Designing a nanobody against an Enterococcus PTS IIA component

The target is the cellobiose-specific IIA component of an Enterococcus PTS system: MENKLVEEDWIIGLILQGGSARSLAMQAIDQASIGQYQQSEALMSQAHEALSIAHDYHSLLTHETIEEAVLPTPLLLMHGQDHLMSAITTIDMADRMILLYRRLDKGGI

The starting nanobody, numbered sequentially rather than by an antibody scheme, is: QVQLVESGGGLVQAGGSLRLSCAASGFTGPIHLMAWYRQAPGKEREWVAAINERLGITKYADSVKGRFTISRDNAKNTVYLQMNSLKPEDTAVYYCYVDSWGDYWGQGTQVTVSA

Computed backbone of the complex, before any changes:
């Protein structure tokens, strides 16, 4: 099992990048709420990049976990998967909330 | 549309080599993983090798370490499996797999290793 310690680093990467993606998306919503749409778009771009990297780690781990019964930290992998799912949902909702703020500003109602 | 086009399978004698290719096209988002799986008759499909280019990571099943090499060429979205020192137990249908916010599978290419 030559990659056991490396797999723990990948799980940590999944957790950190998933958490970062979620945090950046929340910050992007905050910027849109005060009309700072250029900054909001920059933050969403960073959130998508962090999410993409989190997915890289998850994809690598899925093959190893399923095929080789890697057991040193199965709960930690579940935690990382929870972070990834939370980040995906948060980014999806953030996109919609930012569009809503833009529509409210453009409508000038 | 997404397309995975596999090639390079065939019949080879034990101890020989083959190089499989998989050209991936039609993906609109990032490719997170490219991999090879195989399935021998009457057995479950099993993972063989995987590559993530962004992180610079390659991984191999224990049964093929030191004999098989997964790589991508300079052209994007084409993955190779160089199979050396082939054994009769490597006989299987080999499937290309891509993870790009979804699971994508090729149709498979037959590799047969005769004694």

Every structure and verdict on binding here is a prediction from a modelled interface, not a measurement.

Would a nanobody carrying p.Asn52Phe outcompete the starting design, our current lead?

Result: No, it is predicted to lose heavily. In CDR2, Asn52 hydrogen-bonds to target Asp56 and lies against target Leu60. Phenylalanine adds bulk and cannot make that bond, which may be why the variant finds no reliable binding position.

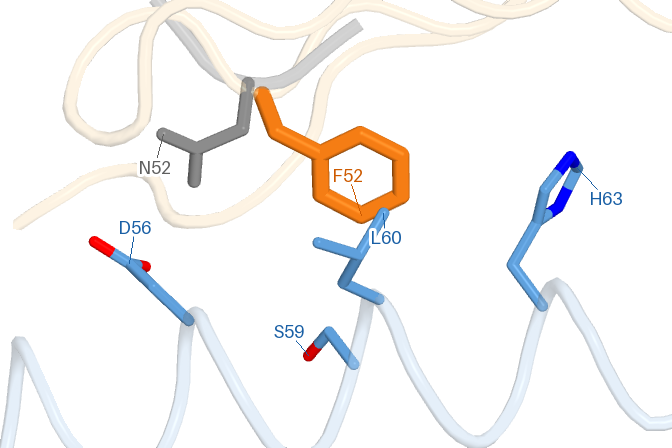
The p.Asn52Phe substitution near target Asp56 and Leu60, with the old side chain gray, the new one orange and target residues blue. These views use one predicted model apiece and draw its polar contacts as dashes; the description keeps to bonds found in a majority of the models.

Would p.Asn52Tyr be a step backward?

Result: Yes, predicted binding worsens greatly, and the modelled complex is uncertain. Tyrosine can donate a hydrogen bond, but its hydroxyl sits at the far end of a ring, probably misplaced for reaching target Asp56.

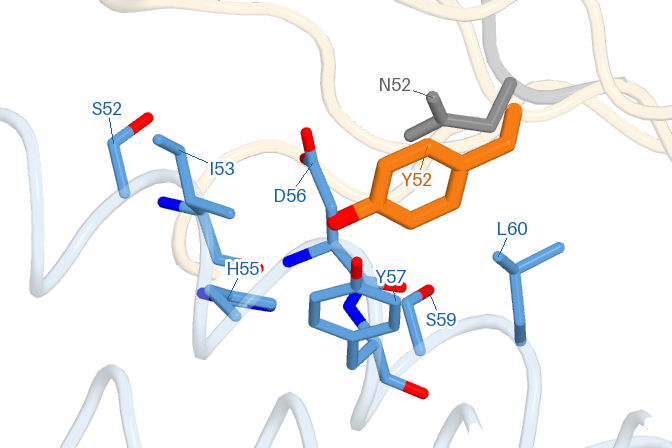
The p.Asn52Tyr variant laid onto the lead's pose, near target Asp56 and Leu60.

Is p.Asp103Glu favourable or unfavourable for binding?

Result: Neither; it looks neutral in the prediction. This CDR3 position makes no lasting target contact with either acid, so the extra methylene apparently has little to affect. The lead keeps aspartate.

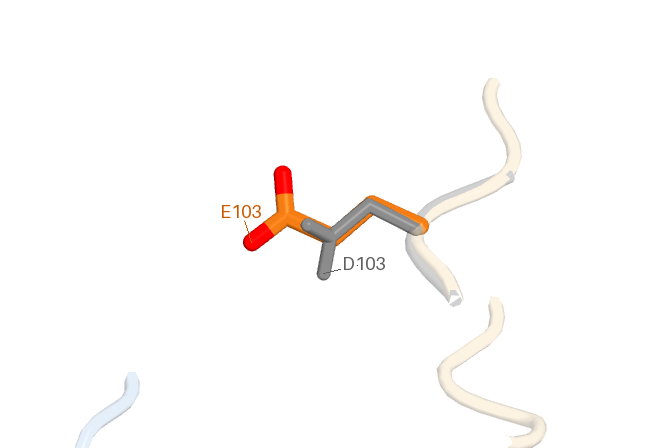
The p.Asp103Glu substitution, with no target residue close enough to draw.

How does the p.Leu33Thr variant bind compared with the current lead?

Result: It is predicted to bind about as well. Leu33 in CDR1 rests against target Ser59, Leu60 and His63. Threonine trades that packing for a hydrogen bond to Ser59, while binder Arg54 gains packing against target Asp56. Leucine's bulk seems dispensable, but the lead is unchanged.

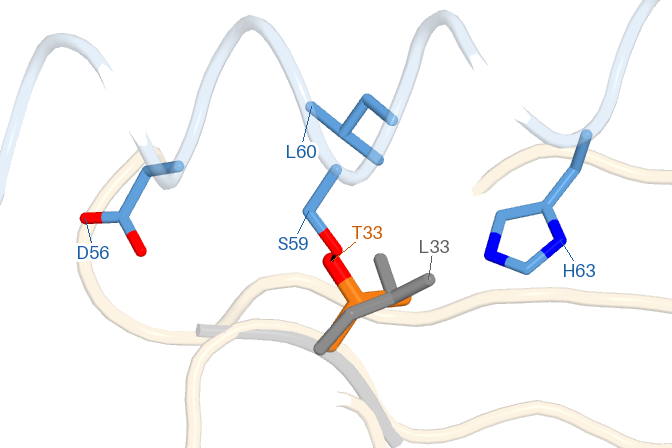
The p.Leu33Thr substitution beside target Ser59, Leu60 and His63.

In your opinion, does p.Tyr97Glu push affinity up or down?

Result: Down, and steeply, in the prediction. Tyr97 in CDR3 lies against target His63, whereas the glutamate variant cannot be placed with confidence. A flexible acid is probably a poor replacement for a broad ring, especially facing a target surface already rich in acids.

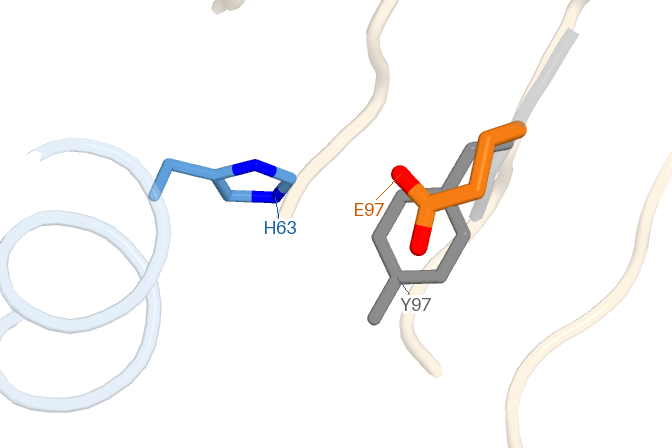
The p.Tyr97Glu substitution beside target His63.

Does binding get worse or better with p.Leu33Pro+p.Leu55Tyr+p.Tyr97His?

Result: Most likely much worse, with no dependable modelled complex. All three CDRs change where they meet the target: binder Leu33 at Ser59, Leu60 and His63, binder Leu55 at Asp56 and Tyr57, and binder Tyr97 at His63. Proline restricts the backbone and the other replacements reshape the contact surface, but no single substitution can be blamed.

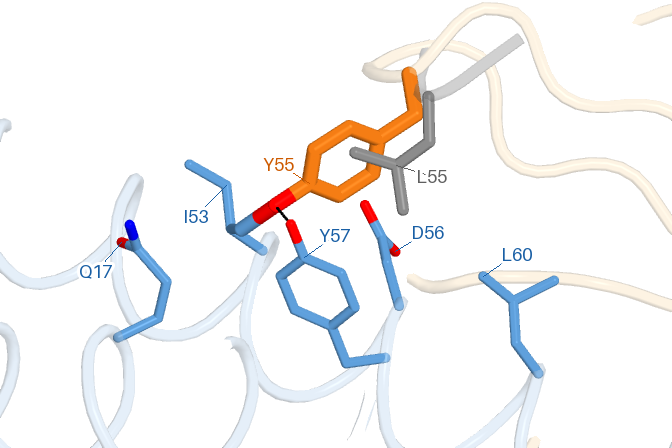
The p.Leu55Tyr substitution near target Asp56 and Tyr57.

Would the p.Asn52Ser variant outcompete the current lead?

Result: No, it is expected to fall far behind, and its placement is unresolved. Serine is small and polar, but may be too short to bond with target Asp56 while touching target Leu60. Together with the aromatic variants, this suggests that both asparagine's size and its amide matter.

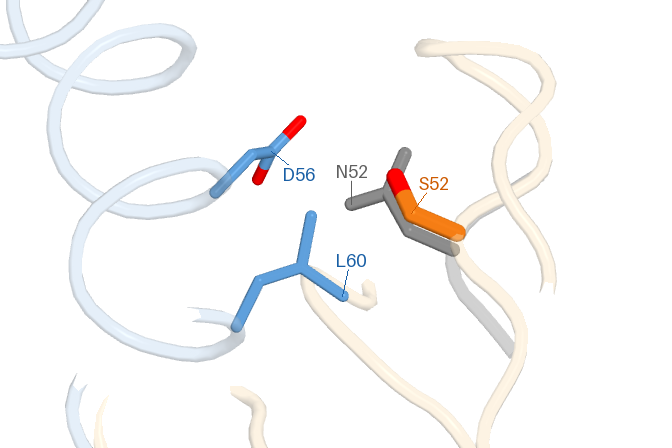
The p.Asn52Ser substitution beside target Asp56 and Leu60.

Would p.Arg54Ser set this binder back?

Result: Yes, the predicted loss is large. Arg54 in CDR2 forms salt bridges with target Glu49 and Asp56, hydrogen-bonds to target Ser52, and lies along Ser52 and Ile53. Serine has neither the charge nor the reach, plausibly explaining why no convincing complex emerges.

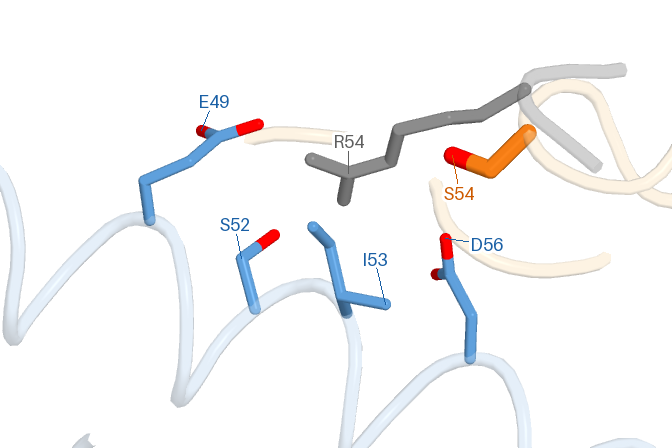
The p.Arg54Ser variant laid onto the lead's pose, near target Glu49, Ser52 and Asp56.

Is p.Arg54Pro favourable or unfavourable?

Result: Strongly unfavourable in the model, which again settles on no clear arrangement. Proline cannot pair with target Glu49 or Asp56 and may also distort the loop. Since serine fares badly too, losing arginine's interactions is the simplest shared explanation.

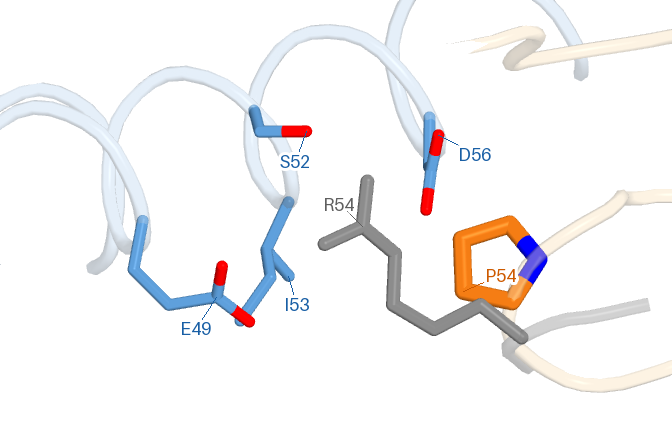
The p.Arg54Pro variant laid onto the lead's pose, near target Glu49, Ile53 and Asp56.

How does the p.His32Pro variant compare with the current lead?

Result: It is predicted to bind far more weakly, in no well-defined position. His32 in CDR1 hydrogen-bonds to target Asp56 and the backbone of target Ser52, and nestles against Ser52 and His55. Proline offers no hydrogen-bond donor and constrains the loop; either could account for the loss.

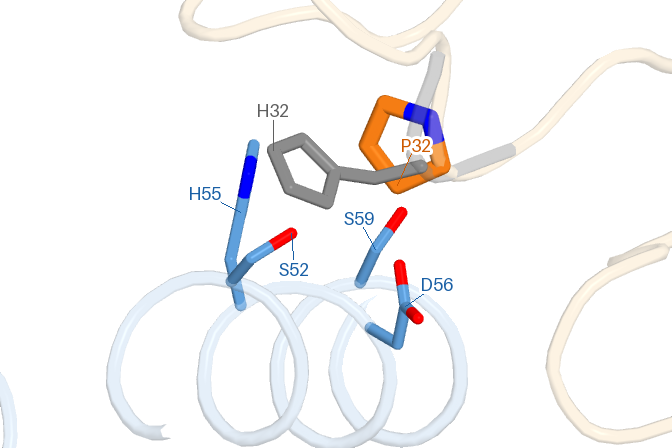
The p.His32Pro substitution beside target Ser52, His55 and Asp56.

Which way do you think p.Leu55Val moves affinity?

Result: Sharply down, according to the prediction, and the docking becomes doubtful. Leu55 in CDR2 covers target Asp56 and Tyr57. Valine is also hydrophobic, but is shorter and branches next to the backbone, so shape probably matters here as well as greasiness.

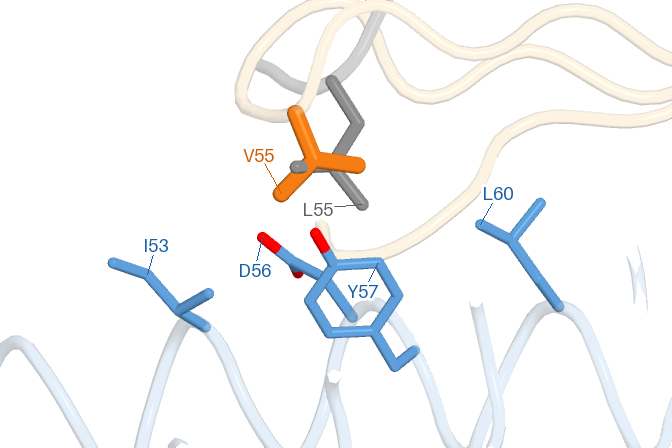
The p.Leu55Val substitution beside target Asp56 and Tyr57.

Can you tell whether binding gets worse or better with p.Met34Asp?

Result: Better, the model suggests, and this variant becomes the current lead. Neither methionine nor aspartate at this CDR1 position keeps contact with the target, but nearby binder His32 gains a hydrogen bond to target His55. The effect may be an indirect adjustment of the loop. This position usually faces a nanobody's core, so a charge here could carry a folding cost.

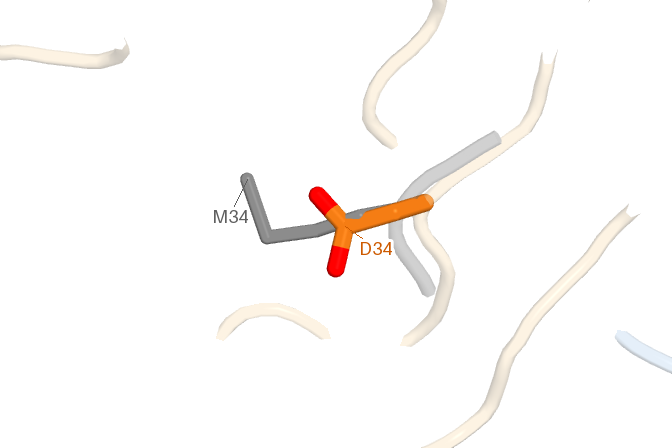
The p.Met34Asp substitution, with no target residue close enough to draw.

Would p.Ala35Gly+p.Arg54Ser+p.Lys59Leu outcompete the current lead?

Result: No, it is predicted to lose by a wide margin, with no trustworthy complex. Ala35 in CDR1 has no steady target contact. Lys59 in CDR2 lies against target Trp10 and forms a salt bridge with target Glu64, which leucine cannot do. Removing Arg54 was already very damaging alone and could suffice here, so the other substitutions cannot be judged.

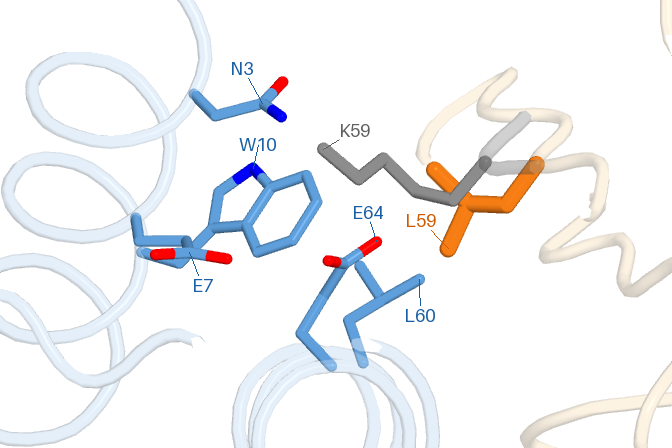
The p.Lys59Leu substitution near target Trp10 and Glu64.

Would p.Gly29Ser be a step backward?

Result: Yes, predicted binding worsens. This CDR1 position has no persistent target contact before or after, so the contacts do not explain the result. Glycine may allow a loop shape that serine disfavours.

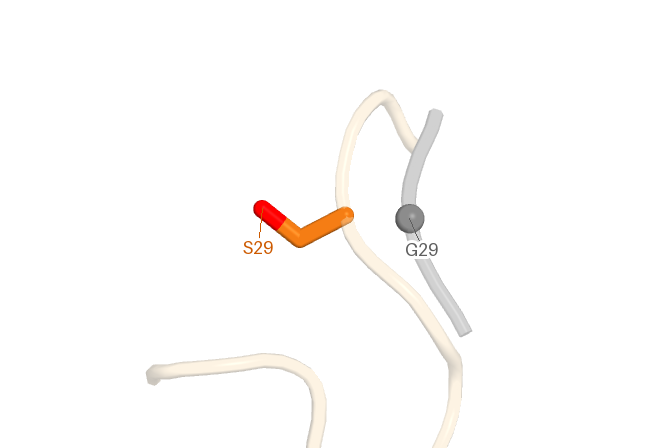
The p.Gly29Ser substitution, with no target residue close enough to draw.

Is p.Leu33Gly favourable or unfavourable?

Result: Favourable in the prediction, and it joins p.Met34Asp in the current lead. Where leucine met target Ser59, Leu60 and His63, glycine only grazes Ser59. However, binder Ala35 and Ala50 now reach target His63, and framework Glu46 meets target Ile66, although binder Lys59 loses its salt bridge and packing with target Glu64. Removing the side chain may let the surfaces settle closer, something the intermediate-sized threonine apparently does not achieve.

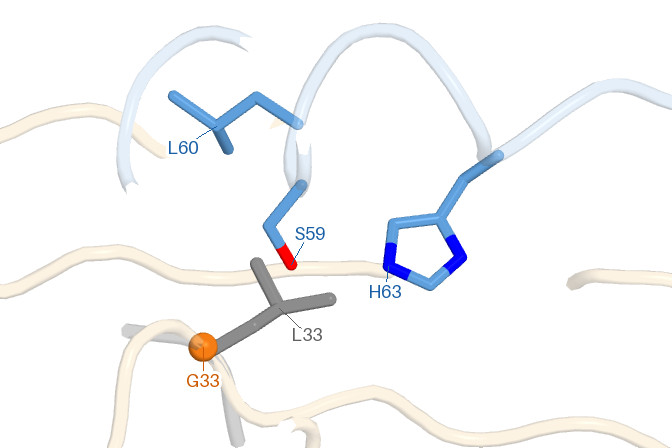
The p.Leu33Gly substitution beside target Ser59, Leu60 and His63.

How does the p.Pro30Thr+p.Ile57Leu+p.Thr58Val variant bind compared with the current lead?

Result: It is predicted to bind more tightly, and all three substitutions are carried forward. In CDR2, Leu57 keeps isoleucine's hydrophobic contacts with target Trp10 and Leu60. Thr30 in CDR1 brushes target Ser52, and Val58 in CDR2 brushes target Trp10, where their predecessors made no steady contact. Binder Arg54 no longer rests against target Ile53. A subtly improved fit is plausible, but the credit cannot be divided.

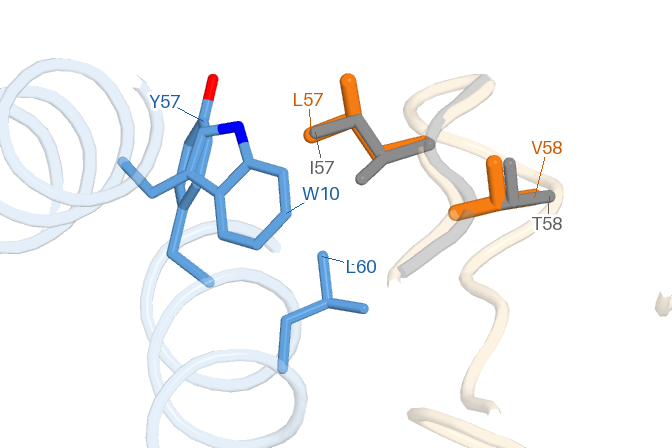
The p.Ile57Leu and p.Thr58Val substitutions near target Trp10, Tyr57 and Leu60.

Would you expect p.Leu55Ile+p.Leu57Ile+p.Tyr97Met to push affinity up or down?

Result: Far down, by the model's account. Binder Ile55 keeps contact with target Asp56 and Tyr57 and adds Leu60, while binder Ile57 still meets target Trp10 and Leu60. Met97, however, scarcely reaches target His63. Binder Arg54 gains packing against target Asp56 but loses its salt bridge to Glu49, along with its packing and backbone hydrogen bond at Ser52. These losses may explain the decline, though no substitution is isolated as the cause.

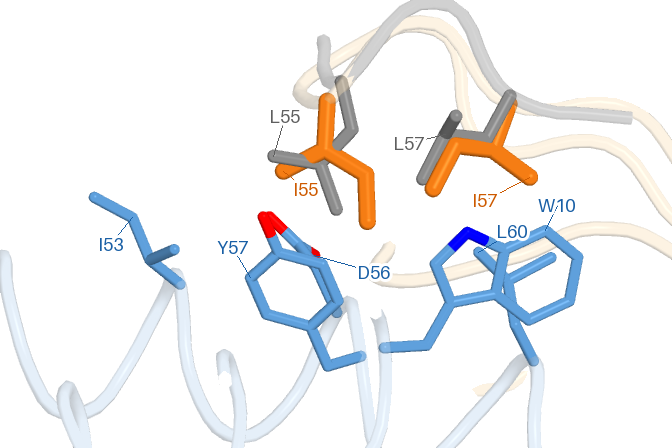
The p.Leu55Ile and p.Leu57Ile substitutions near target Trp10, Asp56, Tyr57 and Leu60.

Does binding get worse or better with p.Asp99Pro?

Result: Most likely far worse, as the model no longer places the nanobody reliably. Asp99 in CDR3 sits against target His55 and Ser59 and hydrogen-bonds to both. Proline's side chain cannot make those bonds, and its rigidity may also reshape the loop.

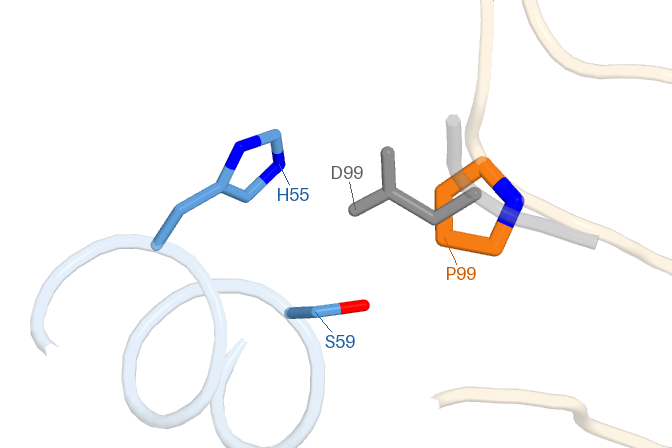
The p.Asp99Pro variant laid onto the lead's pose, near target His55 and Ser59.

Would p.Leu55Phe+p.Leu57Pro+p.Val58Ala outcompete the current lead?

Result: No, it is predicted to be much weaker, with an uncertain binding position. In the lead, this CDR2 stretch covers target Asp56, Tyr57, Trp10 and Leu60. Phenylalanine could crowd the helix, proline could bend the backbone, and alanine could lose valine's light touch on Trp10. Their effects cannot be separated.

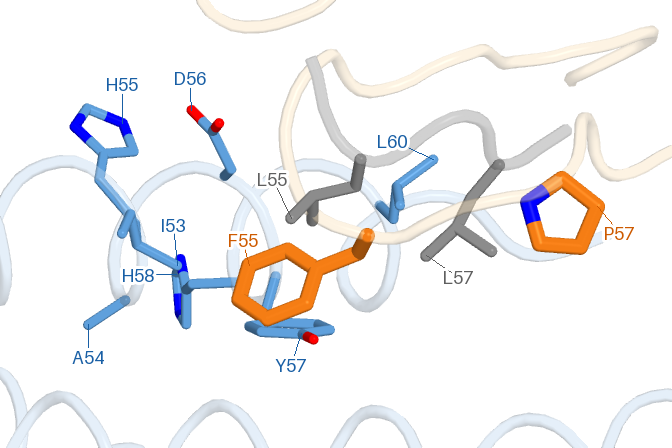
The p.Leu55Phe and p.Leu57Pro substitutions, with the variant laid onto the lead's pose near target Asp56, Tyr57 and Leu60.

The best design overall carries p.Pro30Thr+p.Leu33Gly+p.Met34Asp+p.Ile57Leu+p.Thr58Val. It has a confidently modelled interface and is predicted to bind far better than the starting nanobody.

Its sequence is: QVQLVESGGGLVQAGGSLRLSCAASGFTGTIHGDAWYRQAPGKEREWVAAINERLGLVKYADSVKGRFTISRDNAKNTVYLQMNSLKPEDTAVYYCYVDSWGDYWGQGTQVTVSA

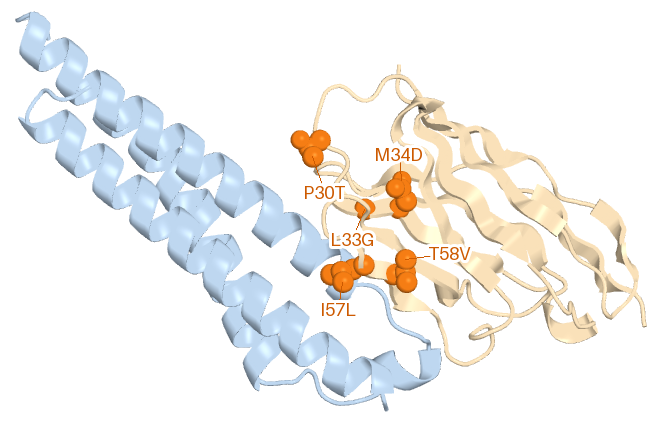
The whole final complex, with the target pale blue, the binder pale orange and side chains that differ from the start as orange spheres.

What does this target want from a binder? The predictions favour precise polar partners along its helix from Glu49 to Leu60. Target Asp56 is central, engaging binder His32, Asn52 and Arg54, with the long, positive arginine also reaching target Glu49. Binder Asp99 supplies hydrogen bonds to target His55 and Ser59. Every replacement tried at these four binder positions is predicted to be very costly.

Around that core, the models favour well-fitted hydrophobic side chains: binder Leu55 against target Tyr57, binder Leu57 against target Trp10 and Leu60, and the ring of binder Tyr97 against target His63. Glycine is preferred at binder position 33, apparently letting Ala35 and Ala50 approach that histidine, which framework Tyr37 and Trp47 also contact. Binder Trp101 against target His55 and Ile88, and binder Lys59, now paired with target Glu7, extend the interface, though neither is tested alone.

The predictions argue against prolines at the polar anchors, larger or smaller residues at binder position 52, valine at 55 and glutamate at 97. They also favour attention to CDR1 residues that never hold the target directly, where keeping Gly29 and introducing Asp34 both benefit modelled binding.